Lessons from a minibinder designed against an AraC/XylS-type domain

The target was an HTH araC/xylS-type domain-containing protein from Flavobacteriaceae.

Target sequence: MFPSSEVTTNNIDEIFLDKATKIIVNNISDVDFKQEDLLKEMGIGRSQLYRKINSLTGNNPSYFIRTIRLRYASDLLVQNKYSIKEVTHLSGFNSTAYFSKTFRELFNVTPSEYIEQHKKETE

Starting minibinder: MKKKNKASKEDLAEFQEFLAAISAAASLKKEGYLPISWEEFIKNPNGDKIVIEALKKRREAKKKQ

Every structure and every effect on binding described here was predicted by computation, and none was measured.

The first mutant changed the binder's lysine 6 to glycine, at a loop position that only grazed the target's Leu90. The edit was predicted to be neutral, so the starting design remained the template, the best design so far and the basis for further edits. Glycine brushed the target's Ser29 and Leu90, and the lysine side chain had apparently contributed little.

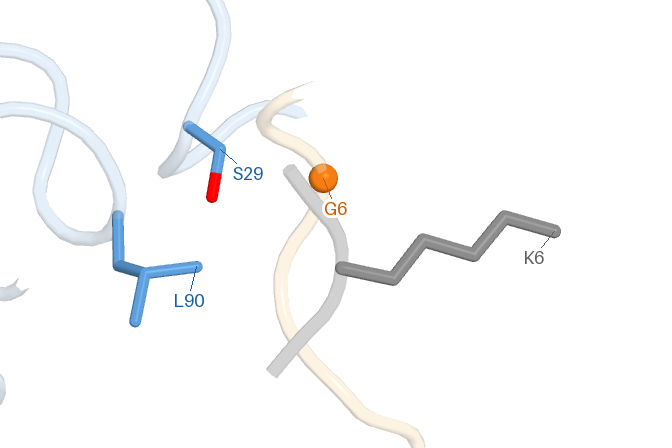
Lysine 6 to glycine near the target's Ser29 and Leu90, with the old side chain gray, the new one orange and target residues blue. The close-ups each come from a single predicted structure, whose polar contacts are dashed; only those that persist from model to model count as bonds in the text.

In the same loop, asparagine 5 was changed to threonine. The asparagine had rested against the target's Leu90 and made a backbone hydrogen bond to its Ser29. The calculation neither favored nor disfavored this mutant, and the template stood. Threonine kept the Leu90 contact without the hydrogen bond, which was probably dispensable.

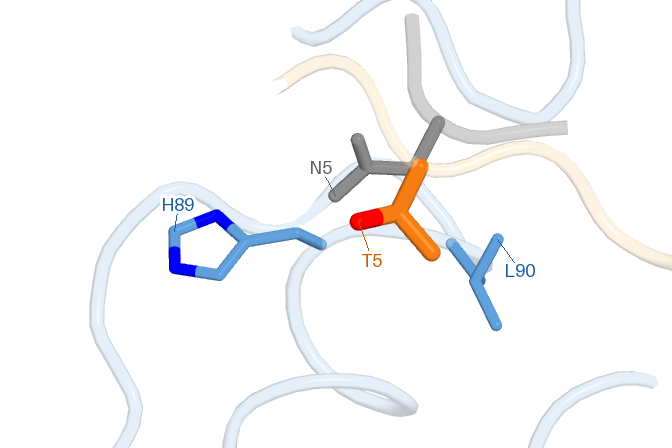
Asparagine 5 to threonine, with the target's His89 and Leu90.

Phenylalanine 18 to glutamate put a charge in the first helix, where the ring had lain against the target's Arg71. This was predicted to be tolerated, without gain, and was not kept. Glutamate formed a salt bridge with Arg71 but sat near the target's negative Asp75, and contacts with the target's Thr21, Thr67 and Leu106 were lost elsewhere. Gains and costs may have cancelled.

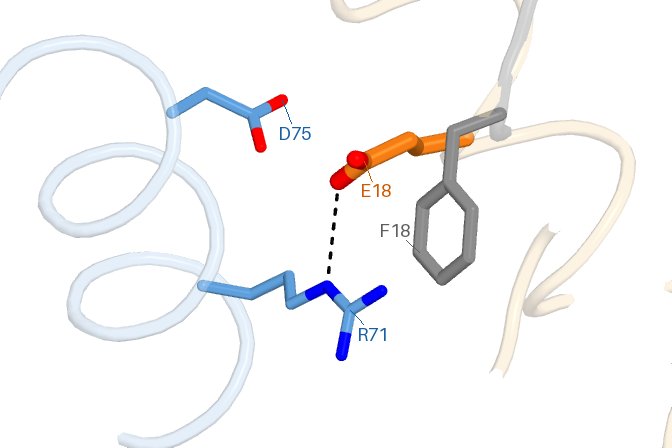
Phenylalanine 18 to glutamate, with the target's Arg71 and Asp75.

Proline 45, a loop residue only just reaching the target's Arg71, was changed to glutamine. The mutant performed like the template in silico and was set aside. Glutamine hydrogen-bonded to the target's Ser74, Asp75 and Tyr114, while the binder's Trp38 lost its bond to the target's Thr67. New polar bonds often earn little, since they replace bonds to water.

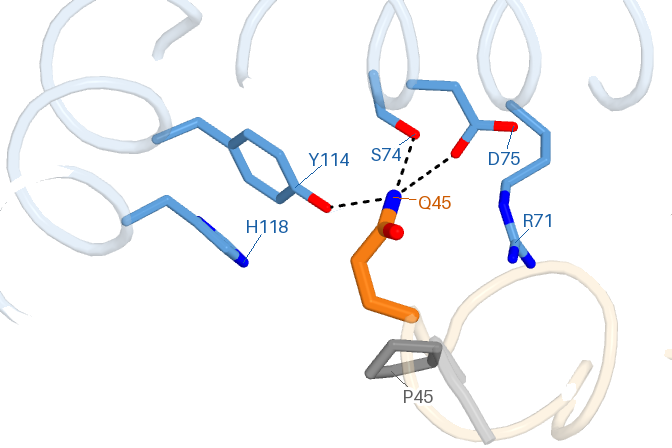
Proline 45 to glutamine, with the target's Arg71, Ser74, Asp75, Tyr114 and His118.

Lysine 6 to arginine preserved the positive charge at the position skimming the target's Leu90. The predicted effect was neutral, leaving the template unchanged. Arginine made the same marginal contact and found no acidic partner on the target.

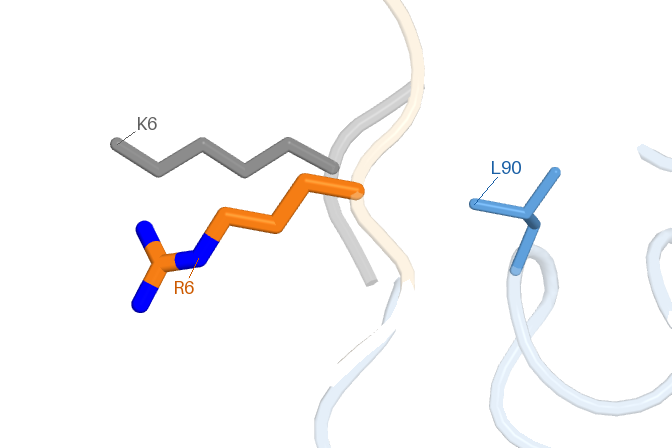
Lysine 6 to arginine, with the target's Leu90.

Serine 23 to glycine removed a first-helix side chain that had nestled against the target's Glu14, Leu17 and Asp18. The edit was predicted to be tolerated but offered no advantage, so serine stayed. Glycine traded those contacts for a backbone hydrogen bond to Asp18, which may have compensated.

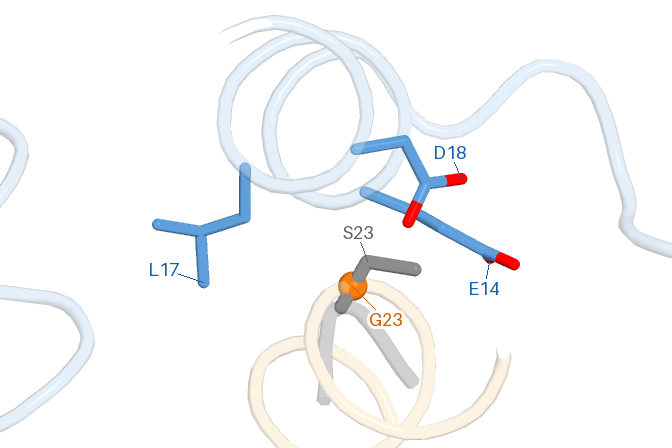
Serine 23 to glycine, with the target's Glu14, Leu17 and Asp18.

Glycine 47 to alanine fell in the third helix, at a position with no consistent contact with the target. It was predicted to be beneficial, and the mutant became the template. Alanine did not engage the target either, so contacts cannot explain the gain. Alanine suits helices better than glycine and may have steadied the binder's fold.

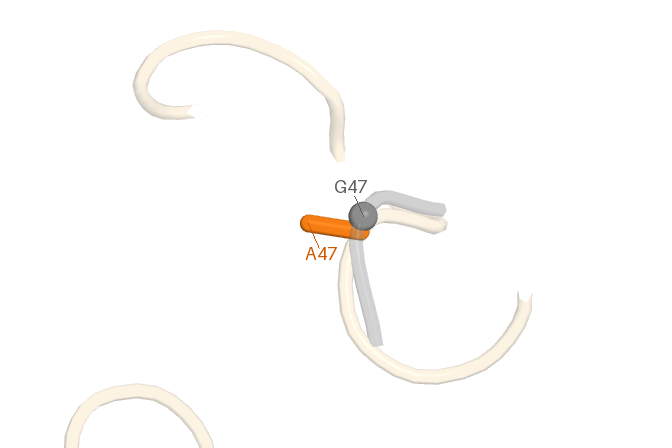
Glycine 47 to alanine, with no target residue close enough to draw.

Aspartate 11 to serine shortened a first-helix residue that had touched the target's Leu76 and hydrogen-bonded to its Tyr82. The calculation was indifferent, and aspartate was retained. Serine bonded to the target's Gln79 instead, suggesting that this polar patch offered alternative partners.

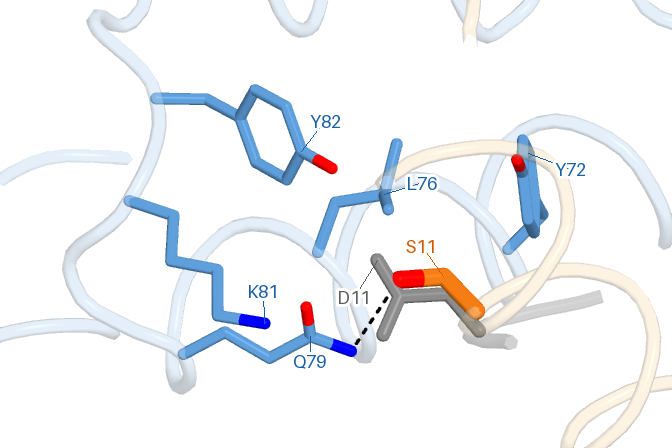
Aspartate 11 to serine, with the target's Leu76, Gln79 and Tyr82 among the residues drawn.

One mutant combined alanine 7 to valine, in the opening loop, with alanine 24 to lysine, in the first helix. The alanines had made only glancing contact with the target's Tyr82 and Glu14, respectively. The pair was predicted to improve binding, and both edits entered the template. Valine settled against the target's hydrophobic Leu76 and Leu90. Lysine lay along the target's Val7, Thr8 and Glu14, forming a hydrogen bond to the Thr8 backbone and a salt bridge with Glu14. Both suited their surroundings, but neither was tested alone, so the credit cannot be divided.

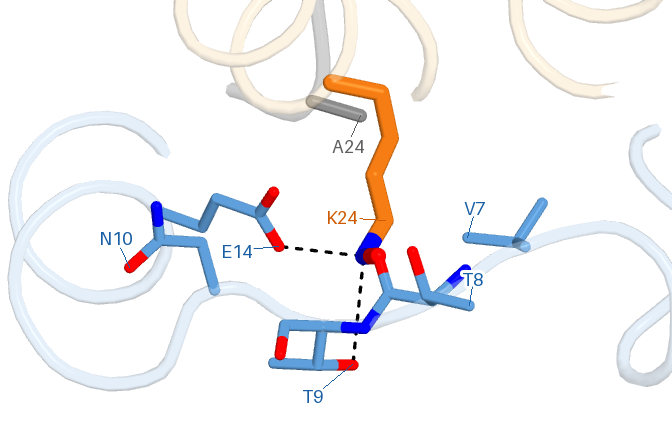
Alanine 24 to lysine, with the target's Val7, Thr8, Thr9, Asn10 and Glu14.

Phenylalanine 15 to tyrosine added a hydroxyl to a first-helix ring surrounded by the target's Val25, Arg71, Tyr72 and Asp75. The mutant underperformed in silico and was discarded. Tyrosine kept those neighbors and hydrogen-bonded to the backbone of the target's Ile68. That bond perhaps failed to repay the cost of burying a polar group in a tight site.

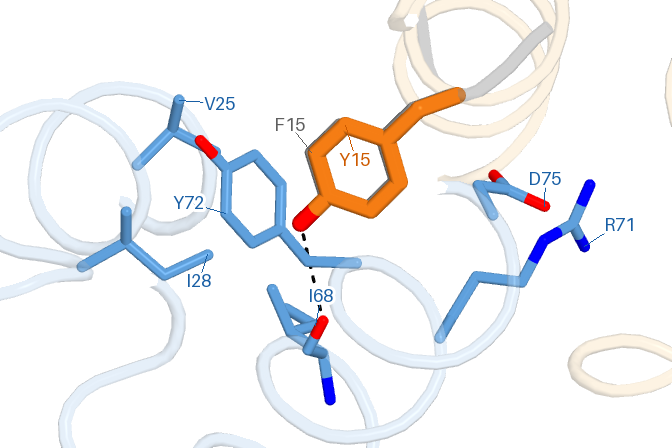
Phenylalanine 15 to tyrosine, with the target's Val25, Ile68, Arg71, Tyr72 and Asp75 among the residues drawn.

Lysine 6 to glycine was tried on the current template, where the lysine had no lasting contact with the target. This time the calculation favored it, and it was carried forward. Glycine merely brushed the target's Tyr82, too little to explain the gain. Its flexibility may have helped the loop accommodate the binder's new Val7. An edit's value can depend on the surrounding sequence.

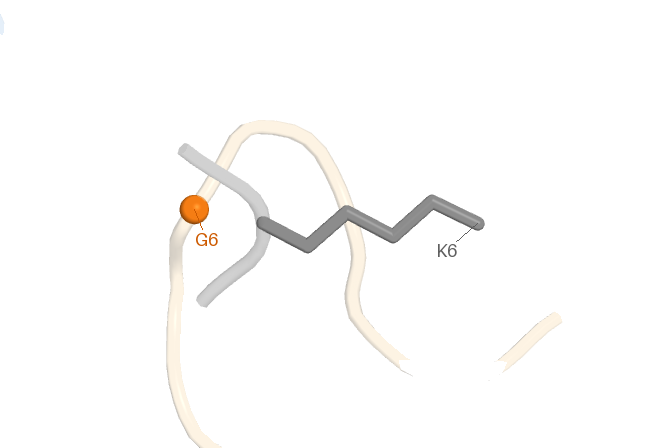
Lysine 6 to glycine, with no target residue near enough to be shown.

Asparagine 44, a loop residue with a backbone hydrogen bond to the target's Arg71, was changed to serine. The edit was predicted to be neutral and was not adopted. The bond survived, as one would expect when the main chain supplies it, although the binder's Ile42 lost contact with the target's Ile68.

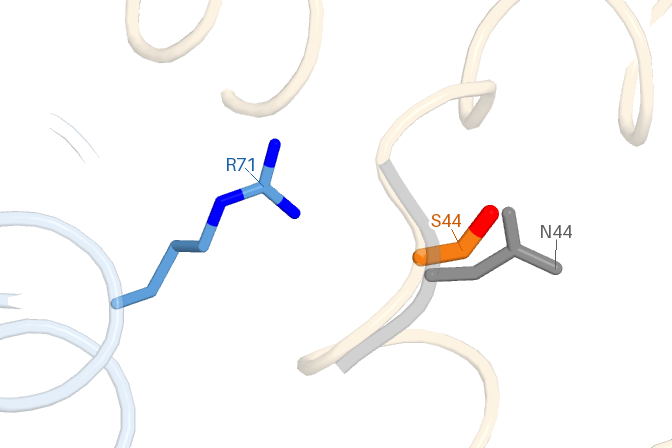
Asparagine 44 to serine, with the target's Arg71.

Phenylalanine 15 to histidine offered a smaller, polar ring where phenylalanine now touched the target's Val25, Ile68, Arg71, Tyr72 and Asp75. It was predicted to be severely damaging and was rejected. Histidine hydrogen-bonded to Asp75 but gave up Val25 and Ile68, and the binder's Trp38 and Ile42 also lost contacts. The hydrophobic part of the site was probably left poorly filled.

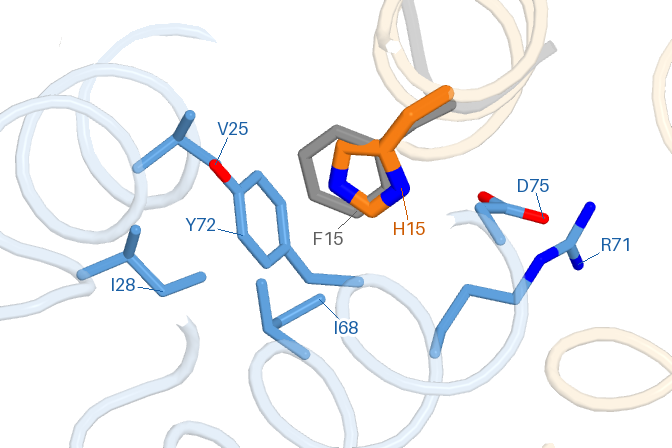
Phenylalanine 15 to histidine, with the target's Val25, Ile28, Ile68, Arg71, Tyr72 and Asp75.

Phenylalanine 15 to leucine placed a branched hydrophobic side chain among the same target residues. The calculation disfavored it, and phenylalanine stayed. Leucine held the target's Val25 and Tyr72 but not its Ile68, Arg71 or Asp75. Hydrophobicity alone seemed insufficient without the reach and flat face of a ring.

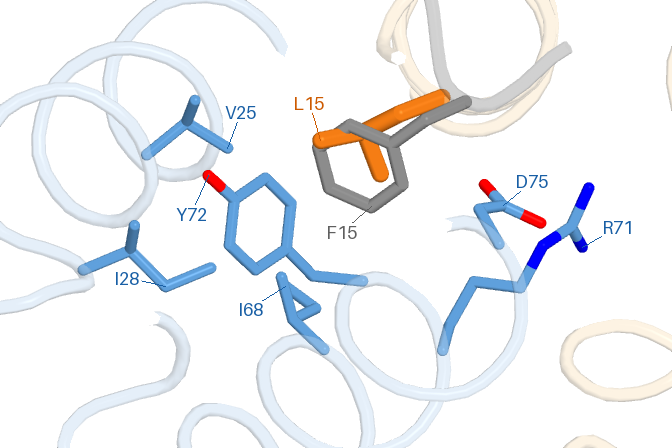
Phenylalanine 15 to leucine, with the target's Val25, Ile28, Ile68, Arg71, Tyr72 and Asp75.

Phenylalanine 15 to tyrosine was then made in that site on the template carrying Gly6. It was predicted to impair binding greatly and was dropped. Tyrosine again bonded to the backbone of the target's Ile68, but no longer fitted against Ile68 or Asp75. The binder's Asp11 and Ile42 also lost contacts, with the target's Tyr82 and Ile68. The hydroxyl may have wedged the surfaces slightly apart.

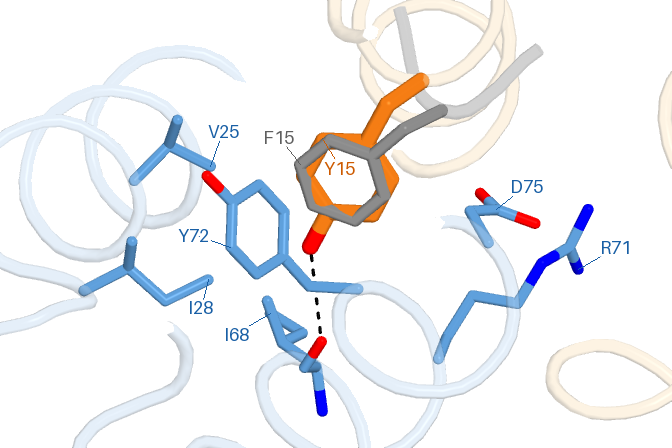
Phenylalanine 15 to tyrosine on the Gly6 template, with the target's Val25, Ile28, Ile68, Arg71, Tyr72 and Asp75.

Alanine 25 to tryptophan enlarged a first-helix residue that had not reliably reached the target. The mutant was predicted to be advantageous and became the template. Tryptophan leaned against the target's Thr57. Elsewhere, the binder's Ser8 gained hydrogen bonds to the target's Lys81 and Tyr82, and the binder's Trp38 gained contact with the target's Ile68, while a few other contacts faded. The large ring probably covered unused surface and adjusted the binder's seating.

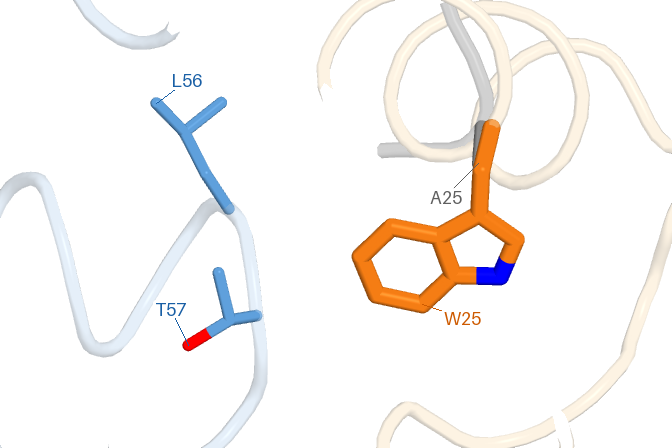
Alanine 25 to tryptophan, with the target's Leu56 and Thr57.

Tryptophan 38 to tyrosine altered a second-helix ring that had touched the target's Asn59, Tyr63, Phe64 and Ile68 and hydrogen-bonded to its Thr67. The edit was predicted to be tolerated, with no improvement, so tryptophan stayed. Tyrosine lay against the target's Thr57, Phe64 and Thr67 and preserved the hydrogen bond. Either aromatic donor appeared to serve.

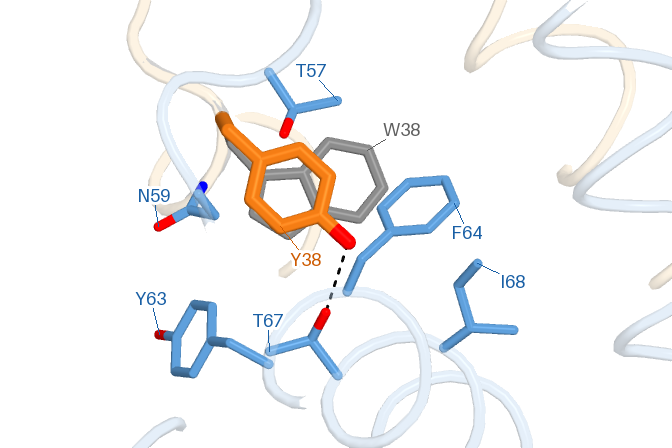
Tryptophan 38 to tyrosine, with the target's Thr57, Asn59, Tyr63, Phe64, Thr67 and Ile68.

The best design overall carried Gly6, Val7, Lys24, Trp25 and Ala47. It far outperformed the starting design in silico, and its interface was predicted with confidence.

Final minibinder: MKKKNGVSKEDLAEFQEFLAAISKWASLKKEGYLPISWEEFIKNPNADKIVIEALKKRREAKKKQ

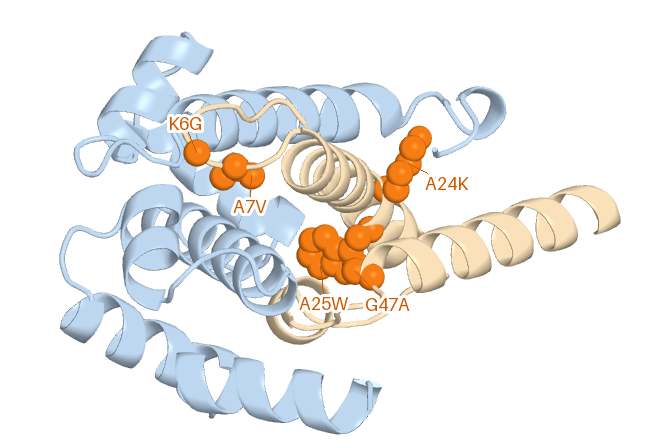
The final complex, with the target pale blue, the binder pale orange and side chains that differ from the start as orange spheres.

For this target, the predictions favor phenylalanine at binder position 15, against the target's Val25, Arg71 and Tyr72, and disfavor tyrosine, histidine and leucine there. Binder position 38 appears to suit an aromatic side chain that hydrogen-bonds to the target's Thr67, and position 25 a large ring against the target's Thr57. The predictions also favor, as a pair, a small hydrophobic residue at binder position 7, facing the target's Leu76 and Leu90, and a positive one at 24, facing its Glu14. The binder's Leu19, Ile22, Glu39 and Ile42 also carry the modelled interface, but were never varied.

Away from the main contacts, the calculation favors alanine at binder position 47 and, with Val7 present, glycine at 6. Positions 5, 11, 18, 23, 44 and 45 each tolerated the one alternative tried. The predictions argue against trading a snug nonpolar fit for a hydrogen bond, and against expecting much from a salt bridge placed beside a like charge.